Designing a minibinder against a bacterial PIN domain protein

The target is a putative nucleic acid-binding protein from bacteria that contains a PIN domain. Its binding site combines an exposed strand edge, hydrophobic patches on the neighboring helices, and a loop carrying aromatic and charged side chains.

Target sequence: MKEQIFIDTGFVVALINQRDQYHQQATELAHRFEGYPLLVIDAVLLEIGNALSRSYKQEAVEILDSFMTSDEVEVVHLIPQLFDRAFELYKKYQDKQWGLVDCISFEVMWE

Starting binder sequence: SRDEVIEDALDRIYHIFKRFGVIPVAQFKRMRRAAEKDLTDEELKKALDEIVDELEQHLEDILNN

In silico complex, binder last:
């Protein structure tokens, strides 16, 4: 049974933008994890949509639609309780550079 | 402290996450299970370091092969 793979915004941006310094790495990882069940949070979907809106909007629509309709992708939706837990984590570690979306991702994966 | 041990492991995960953009969820669940055990801080650090080391090596092996 294939383990679930969590997807971050940077991975998707690197896949789509051939000029991204991590494009080749992202392509190799995408190939290796082809067919694996995926986990993504809707906050990451928002970041993808915003990051790709200027030059890659058509590609963003296609991949976001794929994530939202695929049986192999679990989309976790941000609800107030999840946001509150992530915000507590965000506040607790003042000396770390973790973004708020990263804290949401940690809370989702830690469950 | 126990919190510092967990925080340091999560920070290593954060940097792996930002470098590769993907993480197998099973590694996070292994970390949570280790944190639930009755381990000393030193034993927990070793367990978490091993889990994170295995994750990082796995991802690097994919890119080198």
């Amino acid at each position: 049974m294939k383990e679930q793979i969590f997807i971050d915004t940077g991975f998707v941006v690197a896949l789509i933008n051939q000029r991204d310094q991590y494009h080749q790495q992202a392509t190799e990882l995408a190939h290796r994890f082809e067919g694996y069940p995926l986990l993504v949070i809707d906050a990451v979907l928002l970041e993808i949509g915003n990051a790709l809106s200027r030059s890659y909007k058509q590609e963003a629509v296609e991949i976001l639609d794929s994530f939202m309709t695929s049986d192999e992708v679990e989309v976790v939706h941000l609800i107030p309780q999840l946001f509150d837990r992530a915000f507590e984590l965000y506040k607790k570690y003042q000396d770390k550079q973790w973004g708020l979306v990263d804290c949401i991702s940690f809370e989702v994966m830690w469950e | 402290s126990r919190d510092e041990v967990i925080e340091d492991a999560l920070d290593r995960i954060y940097h792996i996450f930002k470098r590769f953009g993907v993480i197998p969820v099973a590694q996070f669940k292994r970390m949570r299970r280790a944190a639930e055990k009755d381990l000393t801080d030193e034993e927990l650090k070793k367990a978490l370091d091993e889990i994170v080391d295995e994750l990082e090596q796995h991802l690097e092996d994919i890119l080198n092969n």

The binder has 65 residues, arranged in three helices and a short strand. Helix 1 lies against target K96, W98 and F106. Binder residues 21 to 25 pair with the backbone of target Q4, F6 and D8. Helix 2 covers target W110, and helix 3 meets target L29 and F33. All structures and binding effects described here are inferred by computation, not observed in experiments. Each variant is compared with the parent sequence, meaning the best design up to that point, and replacements always refer to the binder.

The first variant is E7Y+R32M. In helix 1, E7 touches target Y93 and forms a salt bridge with K96, while sitting near the like charge of D95. Binder R32, in helix 2, rests on target W110 and hydrogen bonds to its backbone. Predicted binding is about the same, so the parent sequence stays. Y7 contacts target Y93 and W98, and M32 still touches W110 without the hydrogen bond. Relief of charge repulsion may be offset by the lost polar contacts.

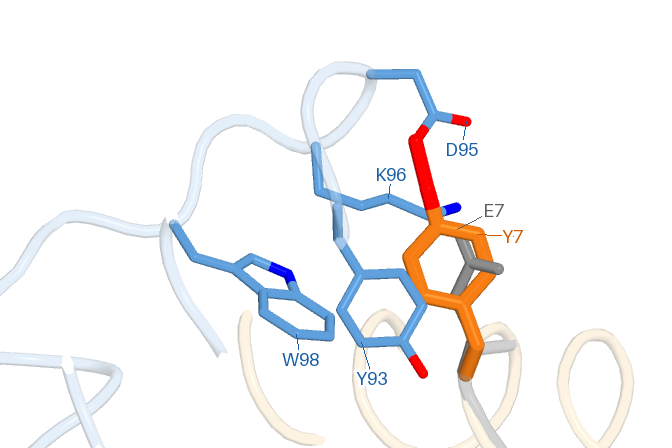
E7Y beside target Y93, D95, K96 and W98, with the old side chain gray, the new one orange and target residues blue. Dashes in these pictures mark polar contacts in a single prediction; the text goes by what most predictions agree on, which may be fewer bonds.

F17Y+G21H alters helix 1 and the loop after it. F17 lies against target F6 and D8, and G21 shares a backbone hydrogen bond with that aspartate. The variant comes out behind in the prediction. Y17 keeps the same neighbors and H21 adds contacts with target D8, G10 and F11, but binder K18 loses its salt bridge to target D8. The hydroxyl may be awkward to bury, or the turn may need glycine's flexibility.

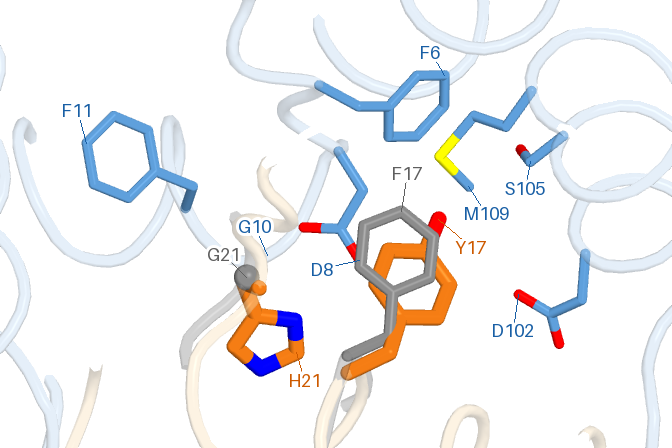
G21H and F17Y among target residues including F6, D8, G10 and F11.

A26T replaces a helix 2 alanine that only grazes target E3. The prediction is essentially unchanged. Threonine gains a hydrogen bond to that glutamate, probably worth little because water competes for both partners.

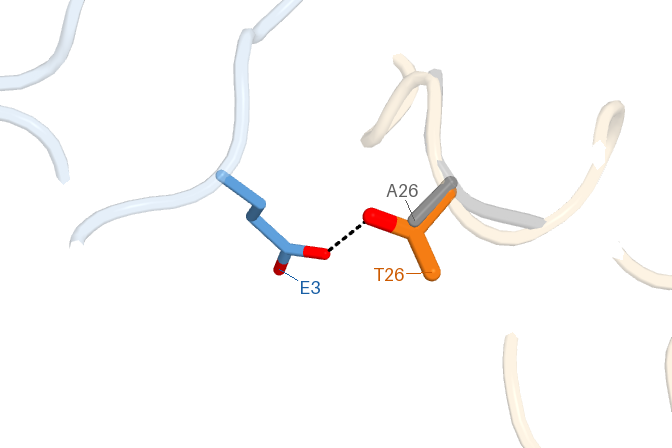
A26T next to target E3.

In helix 3, L59M changes a leucine that rests against target F33. This variant comes out level with the parent sequence in the prediction. Methionine only brushes target L29 and F33, and binder I62 loses touch with L29. The patch seems to tolerate somewhat looser packing.

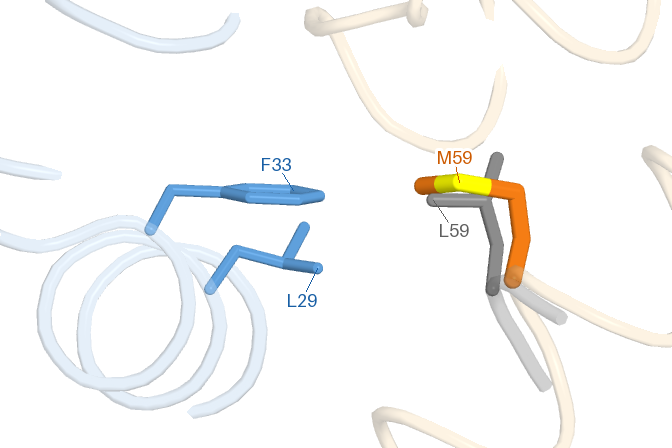
L59M with target L29 and F33.

D11E+A35I involves helices 1 and 2. D11 lies against target K96 and W98, with a salt bridge to the first and a hydrogen bond to the second, while A35 touches target W110. Predicted binding hardly moves. E11 keeps the hydrogen bond but loses the salt bridge, and I35 stays on W110. Neither larger side chain finds a new partner, which may explain the lack of benefit.

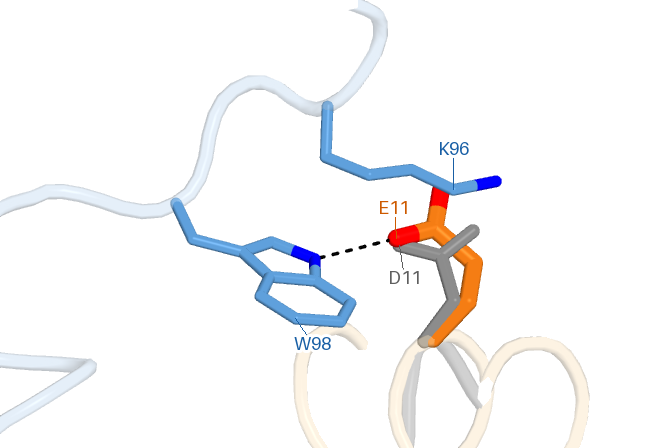
D11E beside target K96 and W98.

D11F+V25A changes the same aspartate along with V25, which begins helix 2, pairs with the backbone of target Q4 and touches Q4, F6 and L39. The combination is predicted to weaken binding. The new phenylalanine still meets target K96 and W98 but cannot form the polar bonds, and alanine keeps the backbone pairing but no longer reaches L39. Binder Y14 also loses its hydrogen bond to target Q97. Lost polar bonds, thinner hydrophobic packing or both could be responsible.

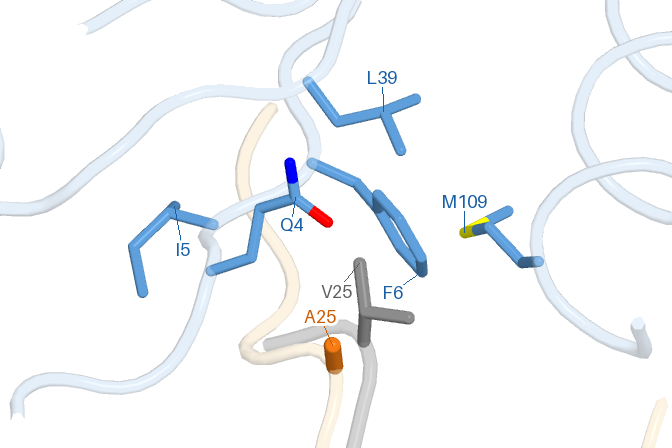
V25A with target Q4, I5, F6, L39 and M109.

I13K+M31E puts charges in place of I13, which sits in helix 1 at the fringe of target F106, and M31, which leans from helix 2 onto target W110. In the prediction, this variant falls behind. K13 has no lasting target contact, E31 scarcely reaches W110, and binder L10 loses that tryptophan too. A plausible reading is that charge disturbs a hydrophobic cluster, although the two replacements cannot be separated.

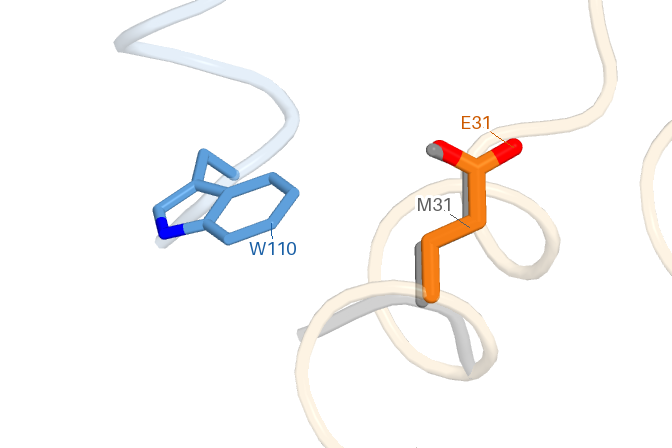
M31E next to target W110.

E7G removes the helix 1 side chain that touches target Y93, pairs with K96 and lies close to D95. It is predicted to strengthen binding, and the variant becomes the parent sequence. The backbones of binder G7 and D3 now hydrogen bond to target Y93, though the salt bridges from positions 7 and 11 to K96 are gone. Glycine usually costs helix stability, but here it may allow a closer approach. Tyrosine also removed the charge, with no gain alongside R32M, so small size may matter beyond relief of repulsion.

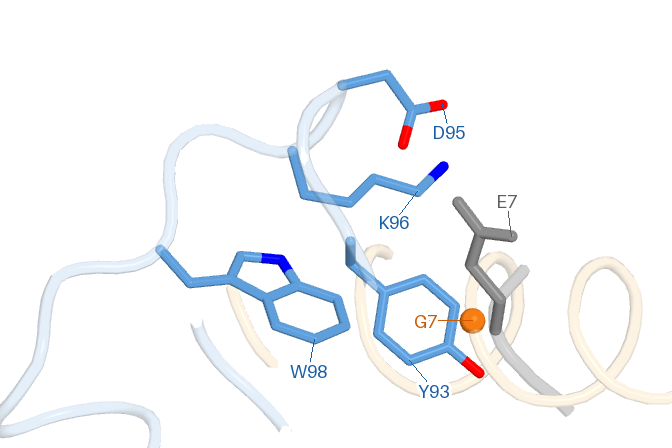
E7G with target Y93, D95, K96 and W98.

D3E lengthens an acid near the start of helix 1, where D3 forms a salt bridge with target K92 and bonds through its backbone to Y93. There is no appreciable change in predicted binding. Glutamate preserves both interactions, although binder G7 loses its bond to Y93. Either acid appears able to reach the flexible lysine.

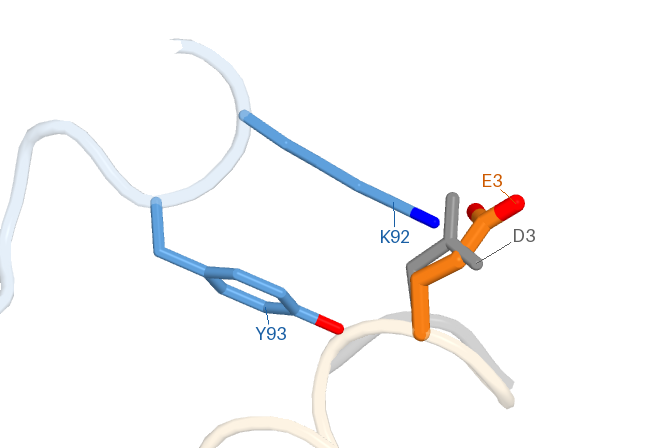
D3E beside target K92 and Y93.

Q27Y+F28M changes neighbors in helix 2. Q27 has no regular partner on the target, whereas F28 sits against target F106, M109 and W110. The pair comes out ahead in the prediction, and both replacements are carried forward. Y27 remains off the interface, and M28 touches target M109. Binder K29 now bonds to the backbone of M109 and meets target E111, while binder L10 regains W110. A flexible methionine may let the helix settle differently, but an indirect effect of the tyrosine is also possible.

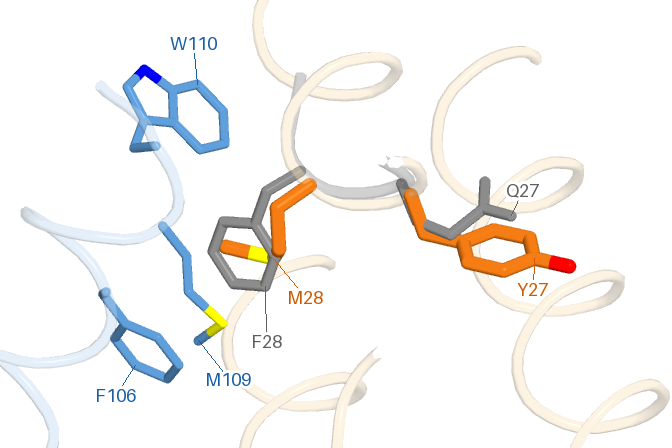
F28M and Q27Y with target F106, M109 and W110.

L10F enlarges a helix 1 residue that contacts target W98 and W110. The prediction puts it on a par with the parent sequence, which is retained. Phenylalanine keeps both tryptophans and also reaches target L89 and F106. There seems to be room for a ring, but the contacts do not explain why it brings no gain.

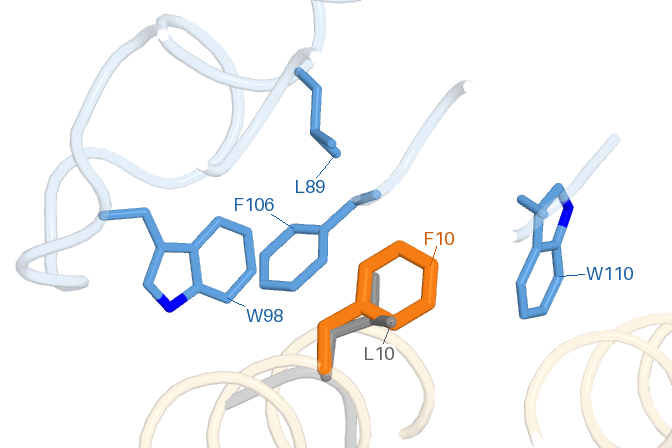
L10F among target L89, W98, F106 and W110.

F17L+A26P acts on either side of the binder's strand. In the current parent sequence, F17 touches target F6, D8, S105 and M109, and A26 touches target E3. Binding is predicted to strengthen, so both replacements are kept. L17 retains target F6 and D8, and P26 stays against E3. In helix 3, H58 gains a hydrogen bond to target E3, and the backbone of I62 gains one to target R32. Leucine may fit more easily than a ring, consistent with the earlier variant containing F17Y, and proline may stiffen the start of helix 2 as threonine would not. Neither replacement is tested alone.

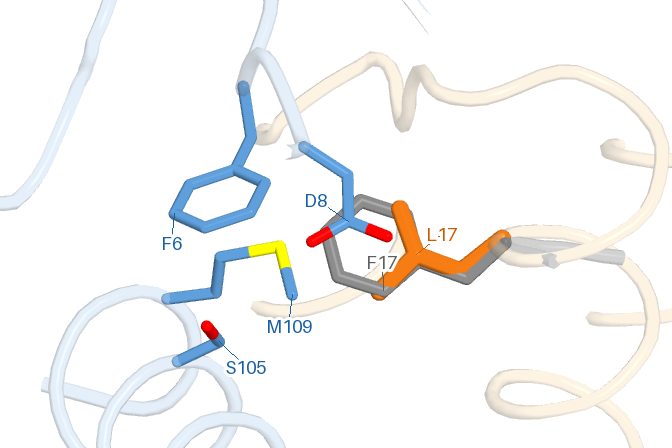
F17L with target F6, D8, S105 and M109.

R19A trims a residue near the end of helix 1 whose backbone hydrogen bonds to target Q25. Predicted binding holds steady. Alanine makes the same bond, suggesting that the arginine side chain contributes little to the interface.

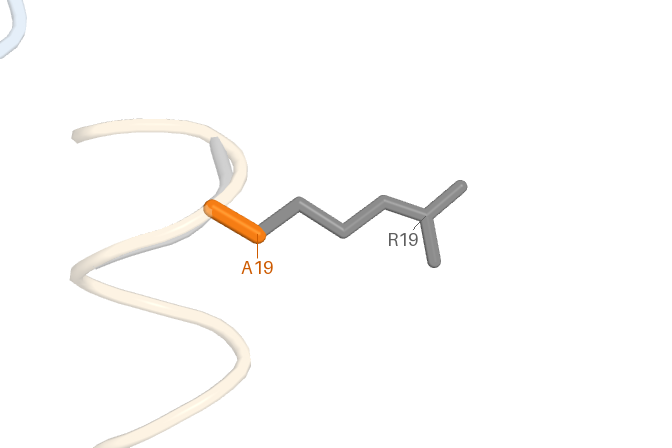
R19A on the binder.

In M31L+R32K, both original helix 2 residues lie on target W110, and the arginine also bonds to its backbone. The variant comes out neither ahead nor behind in the prediction. Leucine and lysine both stay on the tryptophan, the hydrogen bond disappears, and binder I13 gains contact with target F106. Set beside the variant containing M31E, this suggests that hydrophobic character matters more than exact shape at position 31.

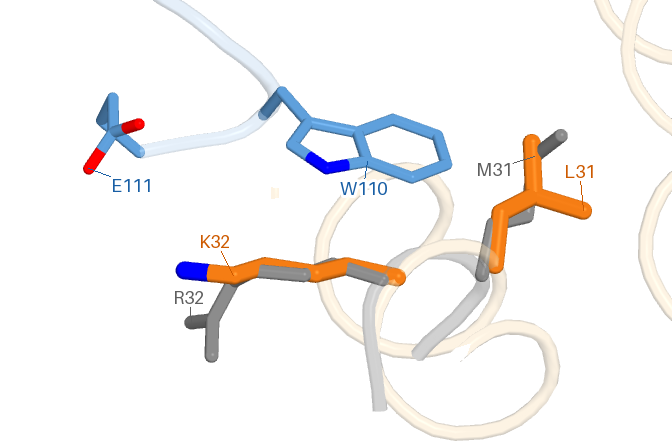
R32K and M31L near target W110 and E111.

R32K+D49N again replaces the arginine on target W110, now together with a helix 3 aspartate that lies outside the interface. The predicted effect is negligible. K32 touches W110 without the backbone bond, and N49 finds no target partner. As with methionine at position 32, a long side chain against the ring seems sufficient.

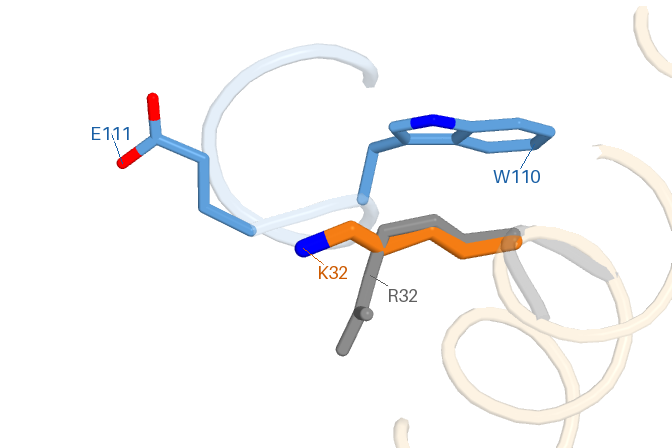
R32K with target W110 and E111.

I23Y sits in the binder's strand, where isoleucine pairs with the backbone of target F6 and contacts M109. This replacement is predicted to weaken binding. Tyrosine keeps both interactions, while binder M31 loses target W110 and binder V22 gains target F33. The local contacts offer no clear explanation, though the bulkier ring may displace helix 2.

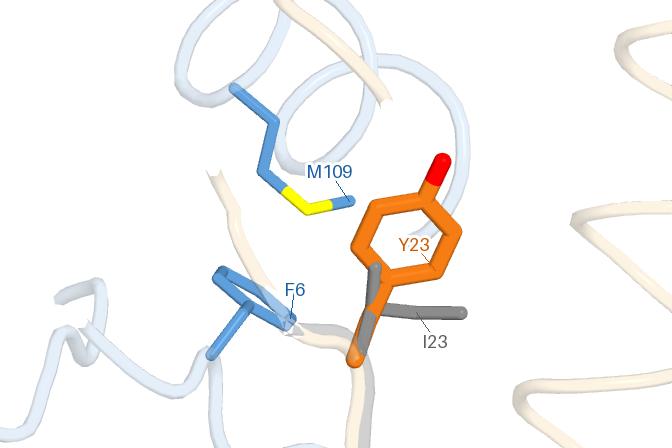
I23Y beside target F6 and M109.

K18Y+N65E changes a helix 1 lysine that forms salt bridges with target D8 and D102, plus the C-terminal residue, whose backbone bonds to target R32. The prediction is about even, and the parent sequence stands. Y18 gives up the salt bridges and rests on target Y22, while E65 forms a salt bridge with target R32. Gains and losses may cancel.

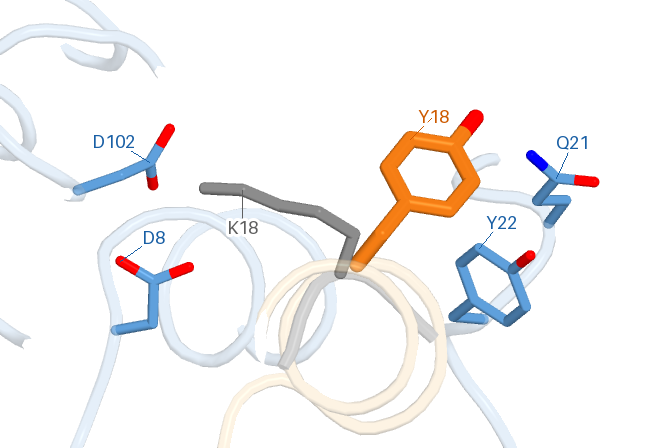
K18Y with target D8, Q21, Y22 and D102.

The best design overall carries E7G+F17L+A26P+Q27Y+F28M. It comes out far ahead of the starting binder in the prediction, and its interface is modelled with confidence.

Final binder sequence: SRDEVIGDALDRIYHILKRFGVIPVPYMKRMRRAAEKDLTDEELKKALDEIVDELEQHLEDILNN

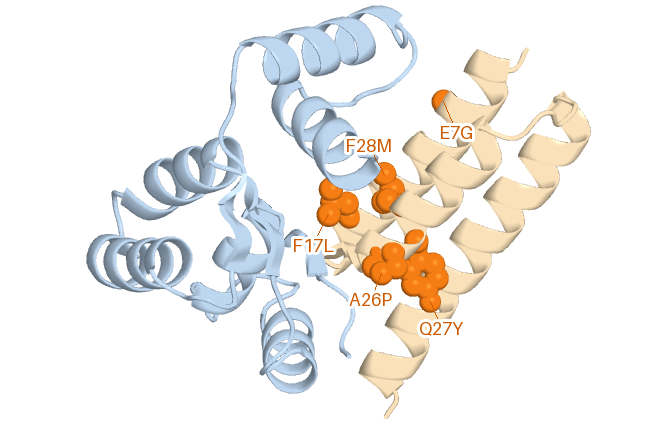
The whole final complex, with the target pale blue, the binder pale orange and side chains that differ from the start as orange spheres.

The predictions favor a binder that pairs with the target's strand edge through the backbones of G21, I23 and V25 and surrounds it with hydrophobic side chains. Binder L10 and Y14 cover target W98, with an acid at position 11 supplying a hydrogen bond. Target W110 is suited by methionine or leucine at binder position 31 and a long side chain at 32. Binder F20, I62 and L63 cover the patch around target L29 and F33, although these residues, like Y14, are never varied.

The clearest single preference is for glycine at binder position 7, facing target Y93. Leucine at 17 with proline at 26, and tyrosine at 27 with methionine at 28, are favored as pairs. The predictions argue against tyrosine at 23 and against three combinations: tyrosine at 17 with histidine at 21, phenylalanine at 11 with alanine at 25, and lysine at 13 with glutamate at 31. Overall, they favor compact or adaptable side chains at the interface and give little reward for added bulk alone.